User: I want to learn what makes a binder better against this target, one change at a time. The target is a zinc-responsive transcriptional regulator from Spirochaetia; the binder is an 89-residue minibinder.
Target sequence: MSMKIGEVAKRTDLAVSAIRYYESIGLVKPVNRSESGYRLYDPKCVDRILFIRKAQQSGLELQQISELLNLQGKEFTSQVCKTVQALIQRRRNELSDRIQKMQQMDRALQKLEKACVTRGVDFCPAISSLIDETMEEKSAKTQKTKPGKSKQGNRF
Starting binder sequence: SIKYKRVRIRPNPDYPDDDVDLDEYYDYLISPDSDPYEVLRAILANIAPDMASPQIIKELLEKYKGESIEDIIRAMMEAMGEIVDIEEV

Predicted complex (target, then binder):
């Protein structure tokens, strides 16, 4: 029972181009070609693509997914388990770093918000100070008088 | 003066798949000031939306670190079975 890439895309809820890309980097392979030259896939290919999709949704990179797929079909040994644990730990570390940065940004915004509430009108100078430091190297443009309302006609 | 490049992406007729309209294409205008991340996101949103996530785009930009955005587009789209034509306008 074989199917064309259009049916695979439908069953996996992926664009055809994504499936082609997976093939180009060795993550999936068609099992045959039709007389007309269409790629043909089997149901095991659908399962493989669904695994790739779930792993990507969990934030794994394509390289990490390739490593996990190389373990497919192997018995669960201590070596396989250690490999999976290492991949999970790397992903958790990456997530932890992003969470920490988001928390730092949230704390910075809380301080700015509190300064506005606590000090009244002086909040604008604090924001201006942050903006001025990043813009110190650039001249401010003087506001020009508004031109008439005519527009260039034929540009988009 | 700003120099733009037109990137045209169209189906490869030697890549036969069902439901492909060989006369349809996408055009994108890019400039030296274009953000490579936003260019890839826009292209992938049309061609392979499941790959238009921030993580995948950053992974691709790192994989092709040091290459021009035009070369990255060509490599990616040709791997997806598309033809890429790029010309200055």
């Amino acid at each position: 029972m074989s199917m064309k890439i259009g049916e695979v895309a439908k069953r996996t809820d992926l664009a055809v181009s994504a499936i082609r890309y997976y093939e180009s980097i060795g993550l999936v392979k068609p099992v045959n070609r039709s007389e007309s030259g269409y790629r043909l896939y089997d149901p095991k290919c659908v399962d493989r693509i669904l695994f790739i999709r779930k792993a990507q949704q969990s934030g794994l990179e394509l390289q990490q997914i390739s490593e996990l797929l190389n373990l497919q079909g192997k018995e669960f040994t201590s070596q396989v388990c250690k490999t999976v644990q290492a991949l999970i730990q790397r992903r958790r570390n990456e997530l932890s770093d992003r969470i920490q940065k988001m928390q730092q940004m949230d704390r910075a915004l809380q301080k700015l918000e509190k300064a506005c509430v606590t000090r009244g009108v002086d909040f604008c100078p604090a924001i201006s100070s942050l903006i001025d430091e990043t813009m110190e190297e650039k001249s401010a443009k003087t506001q020009k008088t508004k031109p008439g309302k005519s527009k260039q006609g034929n540009r988009f | 003066s700003i120099k733009y490049k037109r990137v045209r992406i169209r189906p490869n007729p030697d890549y036969p798949d069902d439901d492909v309209d060989l006369d349809e294409y996408y055009d994108y205008l890019i400039s030296p000031d274009s953000d490579p991340y936003e260019v890839l996101r826009a292209i992938l949103a049309n061609i392979a939306p499941d790959m238009a996530s921030p993580q995948i785009i950053k992974e691709l930009l790192e994989k092709y670190k040091g290459e021009s955005i035009e070369d990255i587009i060509r490599a990616m789209m040709e791997a997806m079975g598309e033809i890429v034509d790029i010309e200055e306008v």
How does the starting design sit on the target?

Reply: It has no position that can be trusted. The predictions don't settle on one way for it to dock, so none of its residues can be assigned a reliable partner. Keep in mind that every structure and outcome we discuss is computed, not measured, and experiments could disagree. The starting design is our first parent sequence, and a candidate replaces it only if its predicted binding is better.

User: The first candidate makes two changes: glutamate 59 to valine in the binder's second helix, and alanine 79 to methionine in its third. What happens?

Reply: Together, glutamate 59 to valine and alanine 79 to methionine are predicted to impair binding, so the parent sequence stays. Neither the old nor the new side chains have a dependable placement on the target. The contacts therefore can't explain the loss, or say which change matters more.

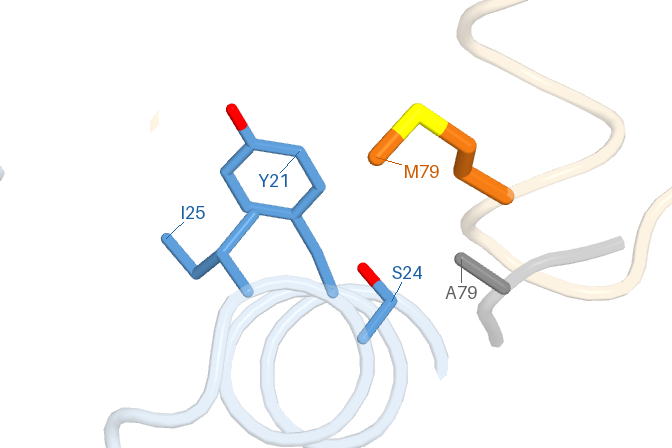
Close-up of alanine 79 to methionine, with the old side chain gray, the new one orange, and target residues Tyr21, Ser24 and Ile25 blue. Each close-up shows one of several predicted models, with close polar atoms joined by dashes; a bond that most other predictions lack is treated as absent in the text.

User: Next is a single change in the third helix, methionine 76 to isoleucine. Both side chains are greasy. Does the swap matter?

Reply: Methionine 76 to isoleucine is predicted to improve binding, and it joins the parent sequence. Met76 had no reliable placement, whereas Ile76 lightly touches the target's Tyr21. That contact is too slight to account for the gain by itself.

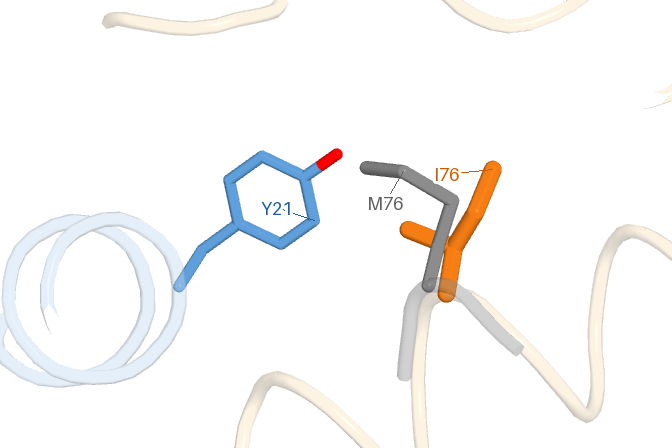
Close-up of methionine 76 to isoleucine beside target residue Tyr21.

User: Now two polar positions change: lysine 58 to glutamate in the second helix, and glutamate 82 to glutamine in the third strand. One reverses a charge and the other removes one.

Reply: A further predicted gain follows from lysine 58 to glutamate with glutamate 82 to glutamine, and both are carried forward. Lys58 had no steady partner on the target, while Glu58 forms a salt bridge with the target's Arg98. At position 82, a hydrogen bond to the target's Ser17 gives way to a light touch on the same residue. The backbone of the binder's Ile47 also gains a hydrogen bond to Ser17. Opposite charges at Glu58 and Arg98 probably help, but the two changes weren't separated.

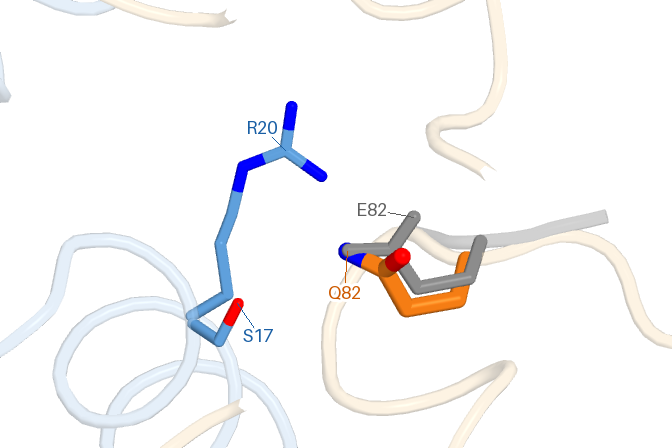
Close-up of glutamate 82 to glutamine, with target residues Ser17 and Arg20.

User: What about aspartate 50 to alanine, in the loop before the second helix, combined with glutamate 59 to aspartate? The second keeps the charge but shortens the side chain.

Reply: This pair, aspartate 50 to alanine and glutamate 59 to aspartate, is predicted to bind much more weakly, so neither is kept. Asp50 packs against the target's Leu14 and hydrogen-bonds to the backbone of its Ala15; Ala50 only grazes Leu14. Glu59 rests on the target's Glu61 and Leu62, despite the like charge of Glu61, and hydrogen-bonds to the backbone of Leu62 and Gln63. Asp59 gives up Leu62 and those bonds but gains salt bridges with Arg91 and Arg98. Alanine can't replace the polar contact of Asp50, which may be the costlier loss, though the pair can't prove it.

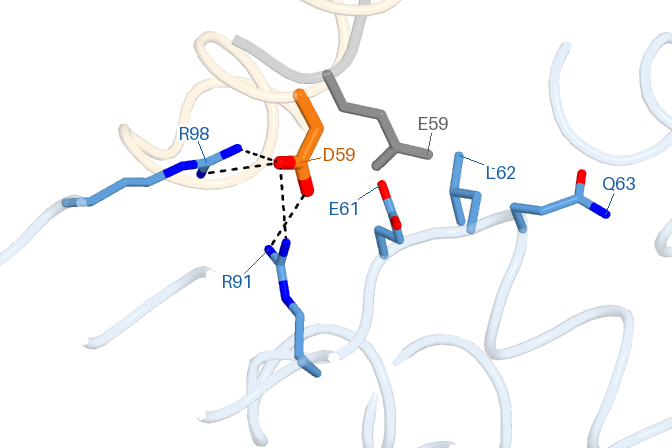
Close-up of glutamate 59 to aspartate, with target residues Glu61, Leu62, Gln63, Arg91 and Arg98.

User: Let's try aspartate 18 to glutamate, in a loop near the start of the binder, with isoleucine 47 to glutamine in the first helix.

Reply: Aspartate 18 to glutamate plus isoleucine 47 to glutamine is predicted to impair binding, and the parent sequence is unchanged. Asp18 packs on the target's Lys4 and hydrogen-bonds to the backbone of Gly6, but Glu18 makes only faint contact with both. Residue 47 keeps its backbone hydrogen bond to Ser17. The whole binder also shifts, and two neighbors lose their packing: Asp17 on the target's Ile5 and Ala48 on its Ala18. The longer acid may fit less well here, but the shift blurs the cause.

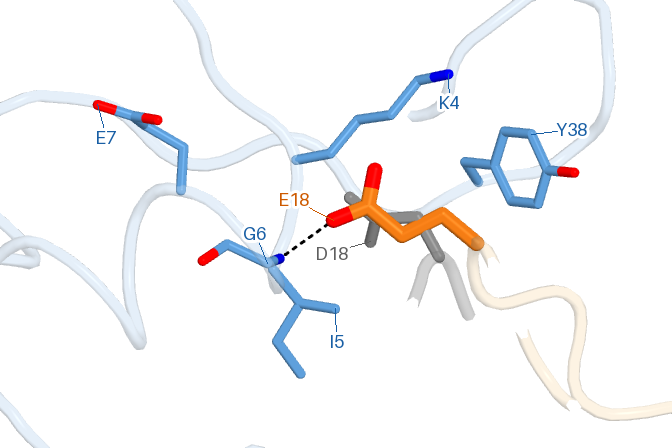
Close-up of aspartate 18 to glutamate, with target residues Lys4, Ile5, Gly6, Glu7 and Tyr38.

User: Aspartate 21 to asparagine, in the same loop, removes a negative charge at nearly the same size. Does the target notice?

Reply: Apparently not: aspartate 21 to asparagine is predicted to leave binding about the same, so it isn't adopted. Neither Asp21 nor Asn21 has a steady contact with the target, which fits the lack of effect.

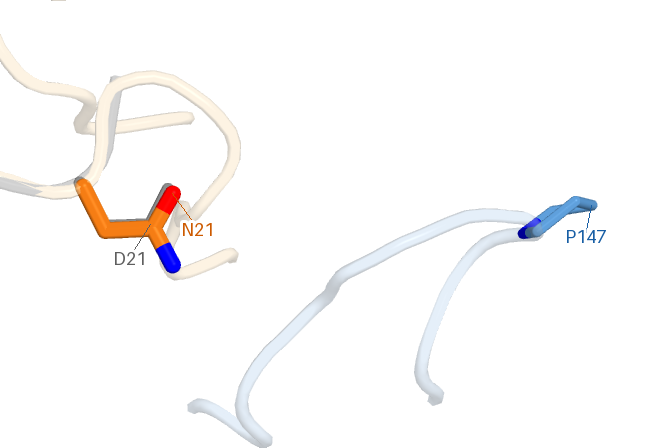
Close-up of aspartate 21 to asparagine near target residue Pro147.

User: Leucine 29 to glutamate, in the second strand, swaps a greasy side chain for a charged one. What then?

Reply: No real change in binding is predicted for leucine 29 to glutamate, and Leu29 remains. That is surprising, because the contacts look richer. Leu29 has no steady partner in this parent sequence, while residue 29 as glutamate pairs through its backbone with the target's Asn154 and Phe156, and its side chain packs on and forms a salt bridge with Arg155. Asp19 of the binder also packs on the target's Gly6. The contacts don't explain why none of this shows up as a gain.

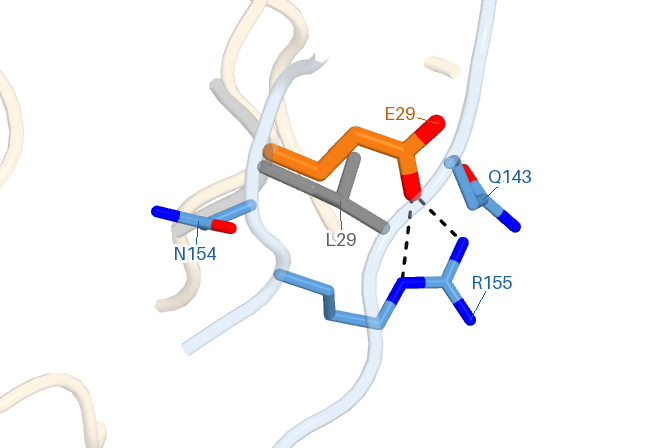
Close-up of leucine 29 to glutamate, with target residues Gln143, Asn154 and Arg155.

User: Would a larger aromatic help in the loop before that strand? The candidate is tyrosine 25 to tryptophan.

Reply: Tyrosine 25 to tryptophan is predicted to bind about as well as the parent sequence, which therefore stands. Tyr25 lightly touches the target's Thr145 and Lys149; Trp25 packs on Ser150 instead. One modest contact replaces another, consistent with little net effect.

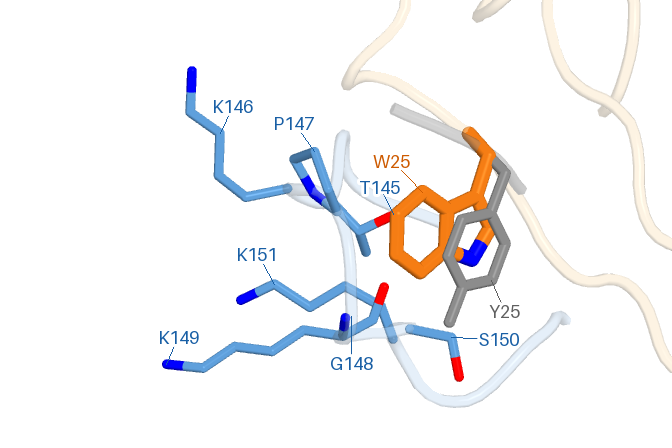
Close-up of tyrosine 25 to tryptophan, with target residues Thr145, Lys146, Pro147, Gly148, Lys149, Ser150 and Lys151.

User: Here position 79 returns. The changes are proline 49 to glutamate, in the loop after the first helix, and alanine 79 to valine.

Reply: A large predicted loss comes with proline 49 to glutamate and alanine 79 to valine, so both are dropped. In the parent sequence, Pro49 just reaches the target's Ala15 and Ala79 packs on its Tyr21. With both changes, the binder no longer has a trustworthy placement. Extra bulk at 79 may crowd Tyr21, but the new charge at 49 could equally be to blame.

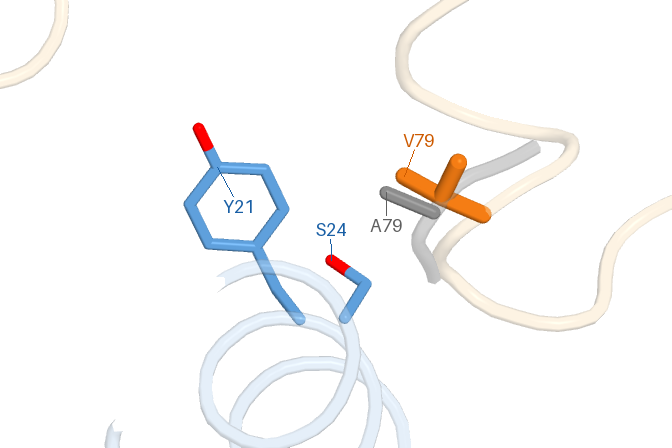
Close-up of alanine 79 to valine, with target residues Tyr21 and Ser24.

User: The next candidate takes arginine 8 to tryptophan, in the first strand, and glutamate 59 to arginine, which reverses the charge in the second helix.

Reply: Arginine 8 to tryptophan with glutamate 59 to arginine is predicted to impair binding severely, and the parent sequence holds. Arg8 had no steady contact to lose, whereas Glu59 packs on the target's Glu61 and Leu62 and bonds to the backbone of Leu62 and Gln63. Neither replacement has a dependable placement. A positive charge at 59 may sit badly near the target's Arg91 and Arg98, though Trp8 can't be ruled out.

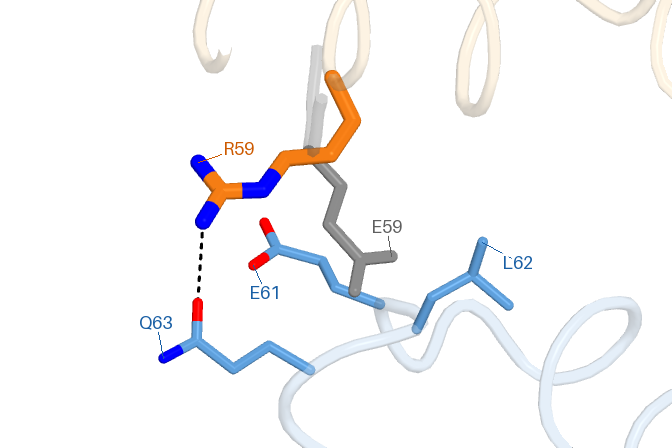
Close-up of glutamate 59 to arginine, with target residues Glu61, Leu62 and Gln63.

User: And a gentler pair: arginine 8 to lysine, which keeps the charge, with aspartate 19 to asparagine, which loses one in the loop?

Reply: Binding is predicted to stay about level with arginine 8 to lysine and aspartate 19 to asparagine, so neither is carried forward. Residue 8 has no steady contact either way. Asp19 forms a salt bridge with the target's Lys10, and Asn19 merely brushes Gly6. Losing that charge pair seems to cost little, at least alongside the change at 8.

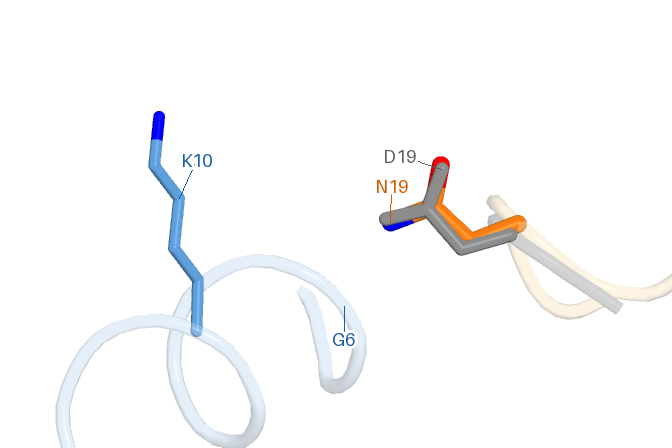
Close-up of aspartate 19 to asparagine, with target residues Gly6 and Lys10.

User: Now two changes add greasy surface: methionine 51 to phenylalanine, in the loop before the second helix, and glutamine 55 to leucine, within it.

Reply: Methionine 51 to phenylalanine and glutamine 55 to leucine are together predicted to bind more tightly, and both enter the parent sequence. Met51 packs on the target's Ala18 and Tyr21; Phe51 keeps both and adds Tyr22. Gln55 packs on Gly59 and hydrogen-bonds to the backbone of Leu60, while Leu55 packs on Leu95. Asp50 loses its hydrogen bond to the backbone of Ala15. Added greasy contact probably outweighs the lost polar ones, but the two changes share the credit.

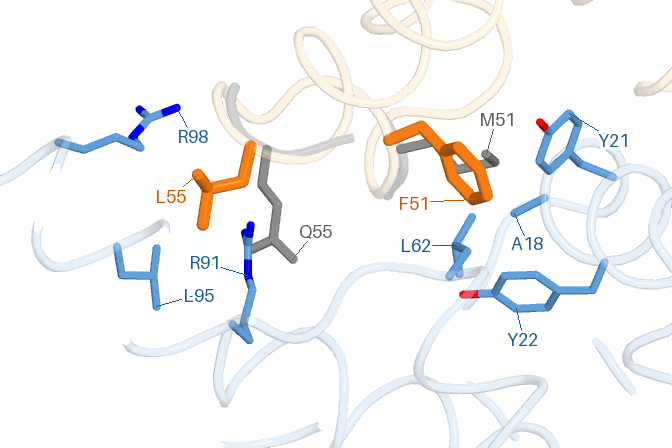
Close-up of methionine 51 to phenylalanine and glutamine 55 to leucine, with target residues Ala18, Tyr21, Tyr22, Leu62, Arg91, Leu95 and Arg98.

User: With that parent sequence, what do glutamate 59 to glutamine and methionine 80 to isoleucine do? The first removes only the charge; the second reshapes a greasy side chain in the third helix.

Reply: Glutamate 59 to glutamine with methionine 80 to isoleucine is predicted to bind far more weakly, so the parent sequence is kept. Glu59 packs on the target's Glu61 and Leu62 and bonds to the backbone of Leu62, and Met80 packs on Ser17 and Tyr21. In the candidate, neither position can be placed with confidence. Losing the negative charge at 59 may hurt, but the change at 80 is an equal suspect.

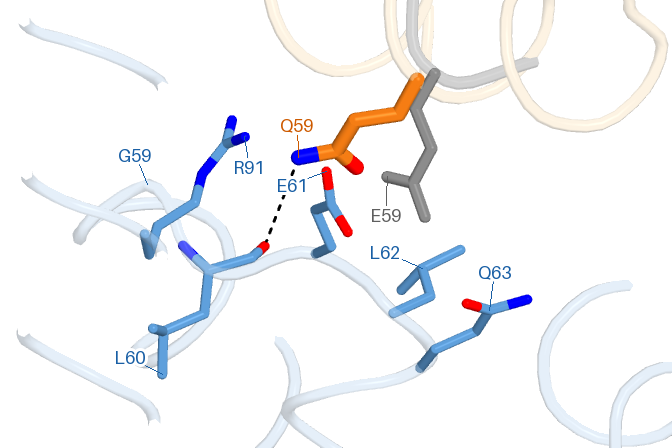
Close-up of glutamate 59 to glutamine, with target residues Gly59, Leu60, Glu61, Leu62, Gln63 and Arg91.

User: Glutamate 59 to aspartate comes back here, this time with aspartate 19 to glycine in the loop. Asp50 is left alone. How does it fare?

Reply: Aspartate 19 to glycine and glutamate 59 to aspartate are predicted to improve binding, and both are carried forward. Asp19 had packed on the target's Gly6, and Gly19 has no steady contact. Asp59 exchanges its hold on Leu62 for salt bridges with Arg91 and Arg98, while still packing on Glu61. Nearby in the loop, Pro16 now packs on the target's Gly37, Asp18 bonds to the backbone of Ile5, and Val20 packs on Val16. The binder's Leu60 lets go of Tyr21. The new charge pairs likely contribute, but the loop contacts may too.

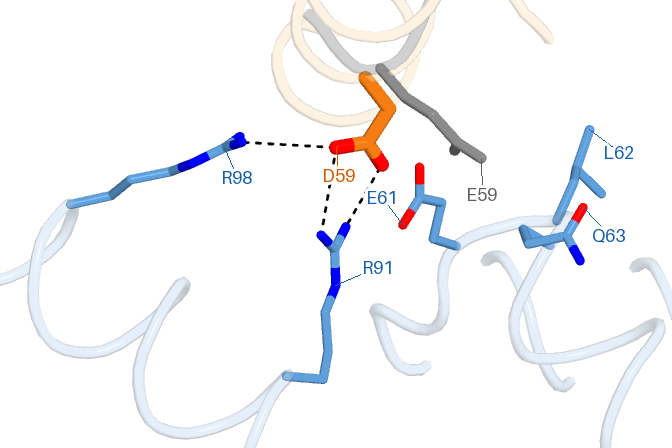
Close-up of glutamate 59 to aspartate beside target residues Glu61, Leu62, Gln63, Arg91 and Arg98, in the parent sequence with Phe51 and Leu55.

User: Position 29 is revisited as well: leucine 29 to glutamate, plus glutamate 62 to lysine in the second helix.

Reply: Leucine 29 to glutamate and glutamate 62 to lysine are predicted to make little difference to binding, so the parent sequence stays. Leu29 now pairs through its backbone with Asn154 and Phe156 and packs on Arg155; Glu29 has no steady contact. Lys62 lightly touches the target's Glu61 and Glu94, where Glu62 touched nothing steadily. The binder shifts, with Ala48 gaining Ala18 while Tyr28 loses Asn154, Val39 loses Phe156 and Asp59 loses its salt bridge with Arg98. Gains and losses may roughly cancel.

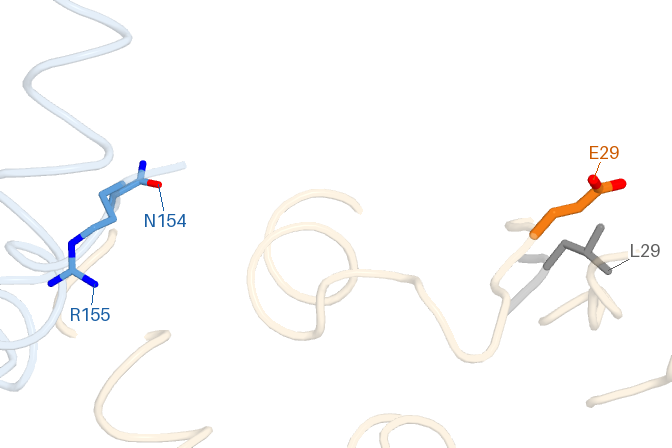
Close-up of leucine 29 to glutamate, with target residues Asn154 and Arg155.

User: Which design comes out on top, then?

Reply: The candidate with Gly19 and Asp59 is the overall best. It also carries Phe51, Leu55, Glu58, Ile76 and Gln82, and is predicted to bind far more tightly than the starting design, with a confidently placed interface.
Best binder sequence: SIKYKRVRIRPNPDYPDDGVDLDEYYDYLISPDSDPYEVLRAILANIAPDFASPLIIEDLLEKYKGESIEDIIRAIMEAMGQIVDIEEV

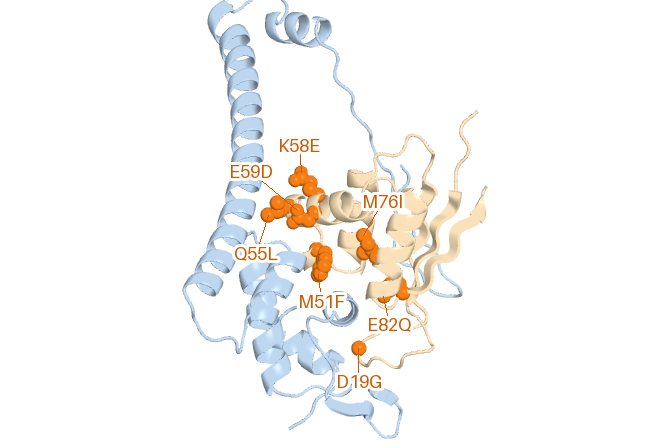
The whole final complex, with the target pale blue, the binder pale orange, and side chains that differ from the start shown as orange spheres.

User: So what does this target want from a binder?

Reply: The predictions favor greasy side chains over the target's Ala18, Tyr21 and Tyr22. Phe51 fills that role, with Ala79 and Met80 also on Tyr21. Keep 79 small: methionine and valine there both came with losses, though never alone. Leu55 suits the greasy patch at Leu95.

Beside Arg91 and Arg98, they favor acids: Glu58 and Asp59. At 59, valine, arginine and glutamine all accompanied losses. Aspartate did so once too, when Asp50 was also removed, so keeping Asp50 by Leu14 and Arg53 looks prudent.

In the early loop, Asp17 and Asp18 meet Ile5, Lys4, Arg20 and the backbone of Gly6; lengthening Asp18 is a doubtful move. Along the second strand and first helix, backbone pairing and greasy packing hold the target's tail at Asn154 and Phe156, and position 29 tolerates leucine or glutamate. Positions 21 and 25 seem forgiving to the changes tried. Above all, avoid losing the negative charge at 59 or adding bulk at 79, while remembering that most of these lessons come from paired changes.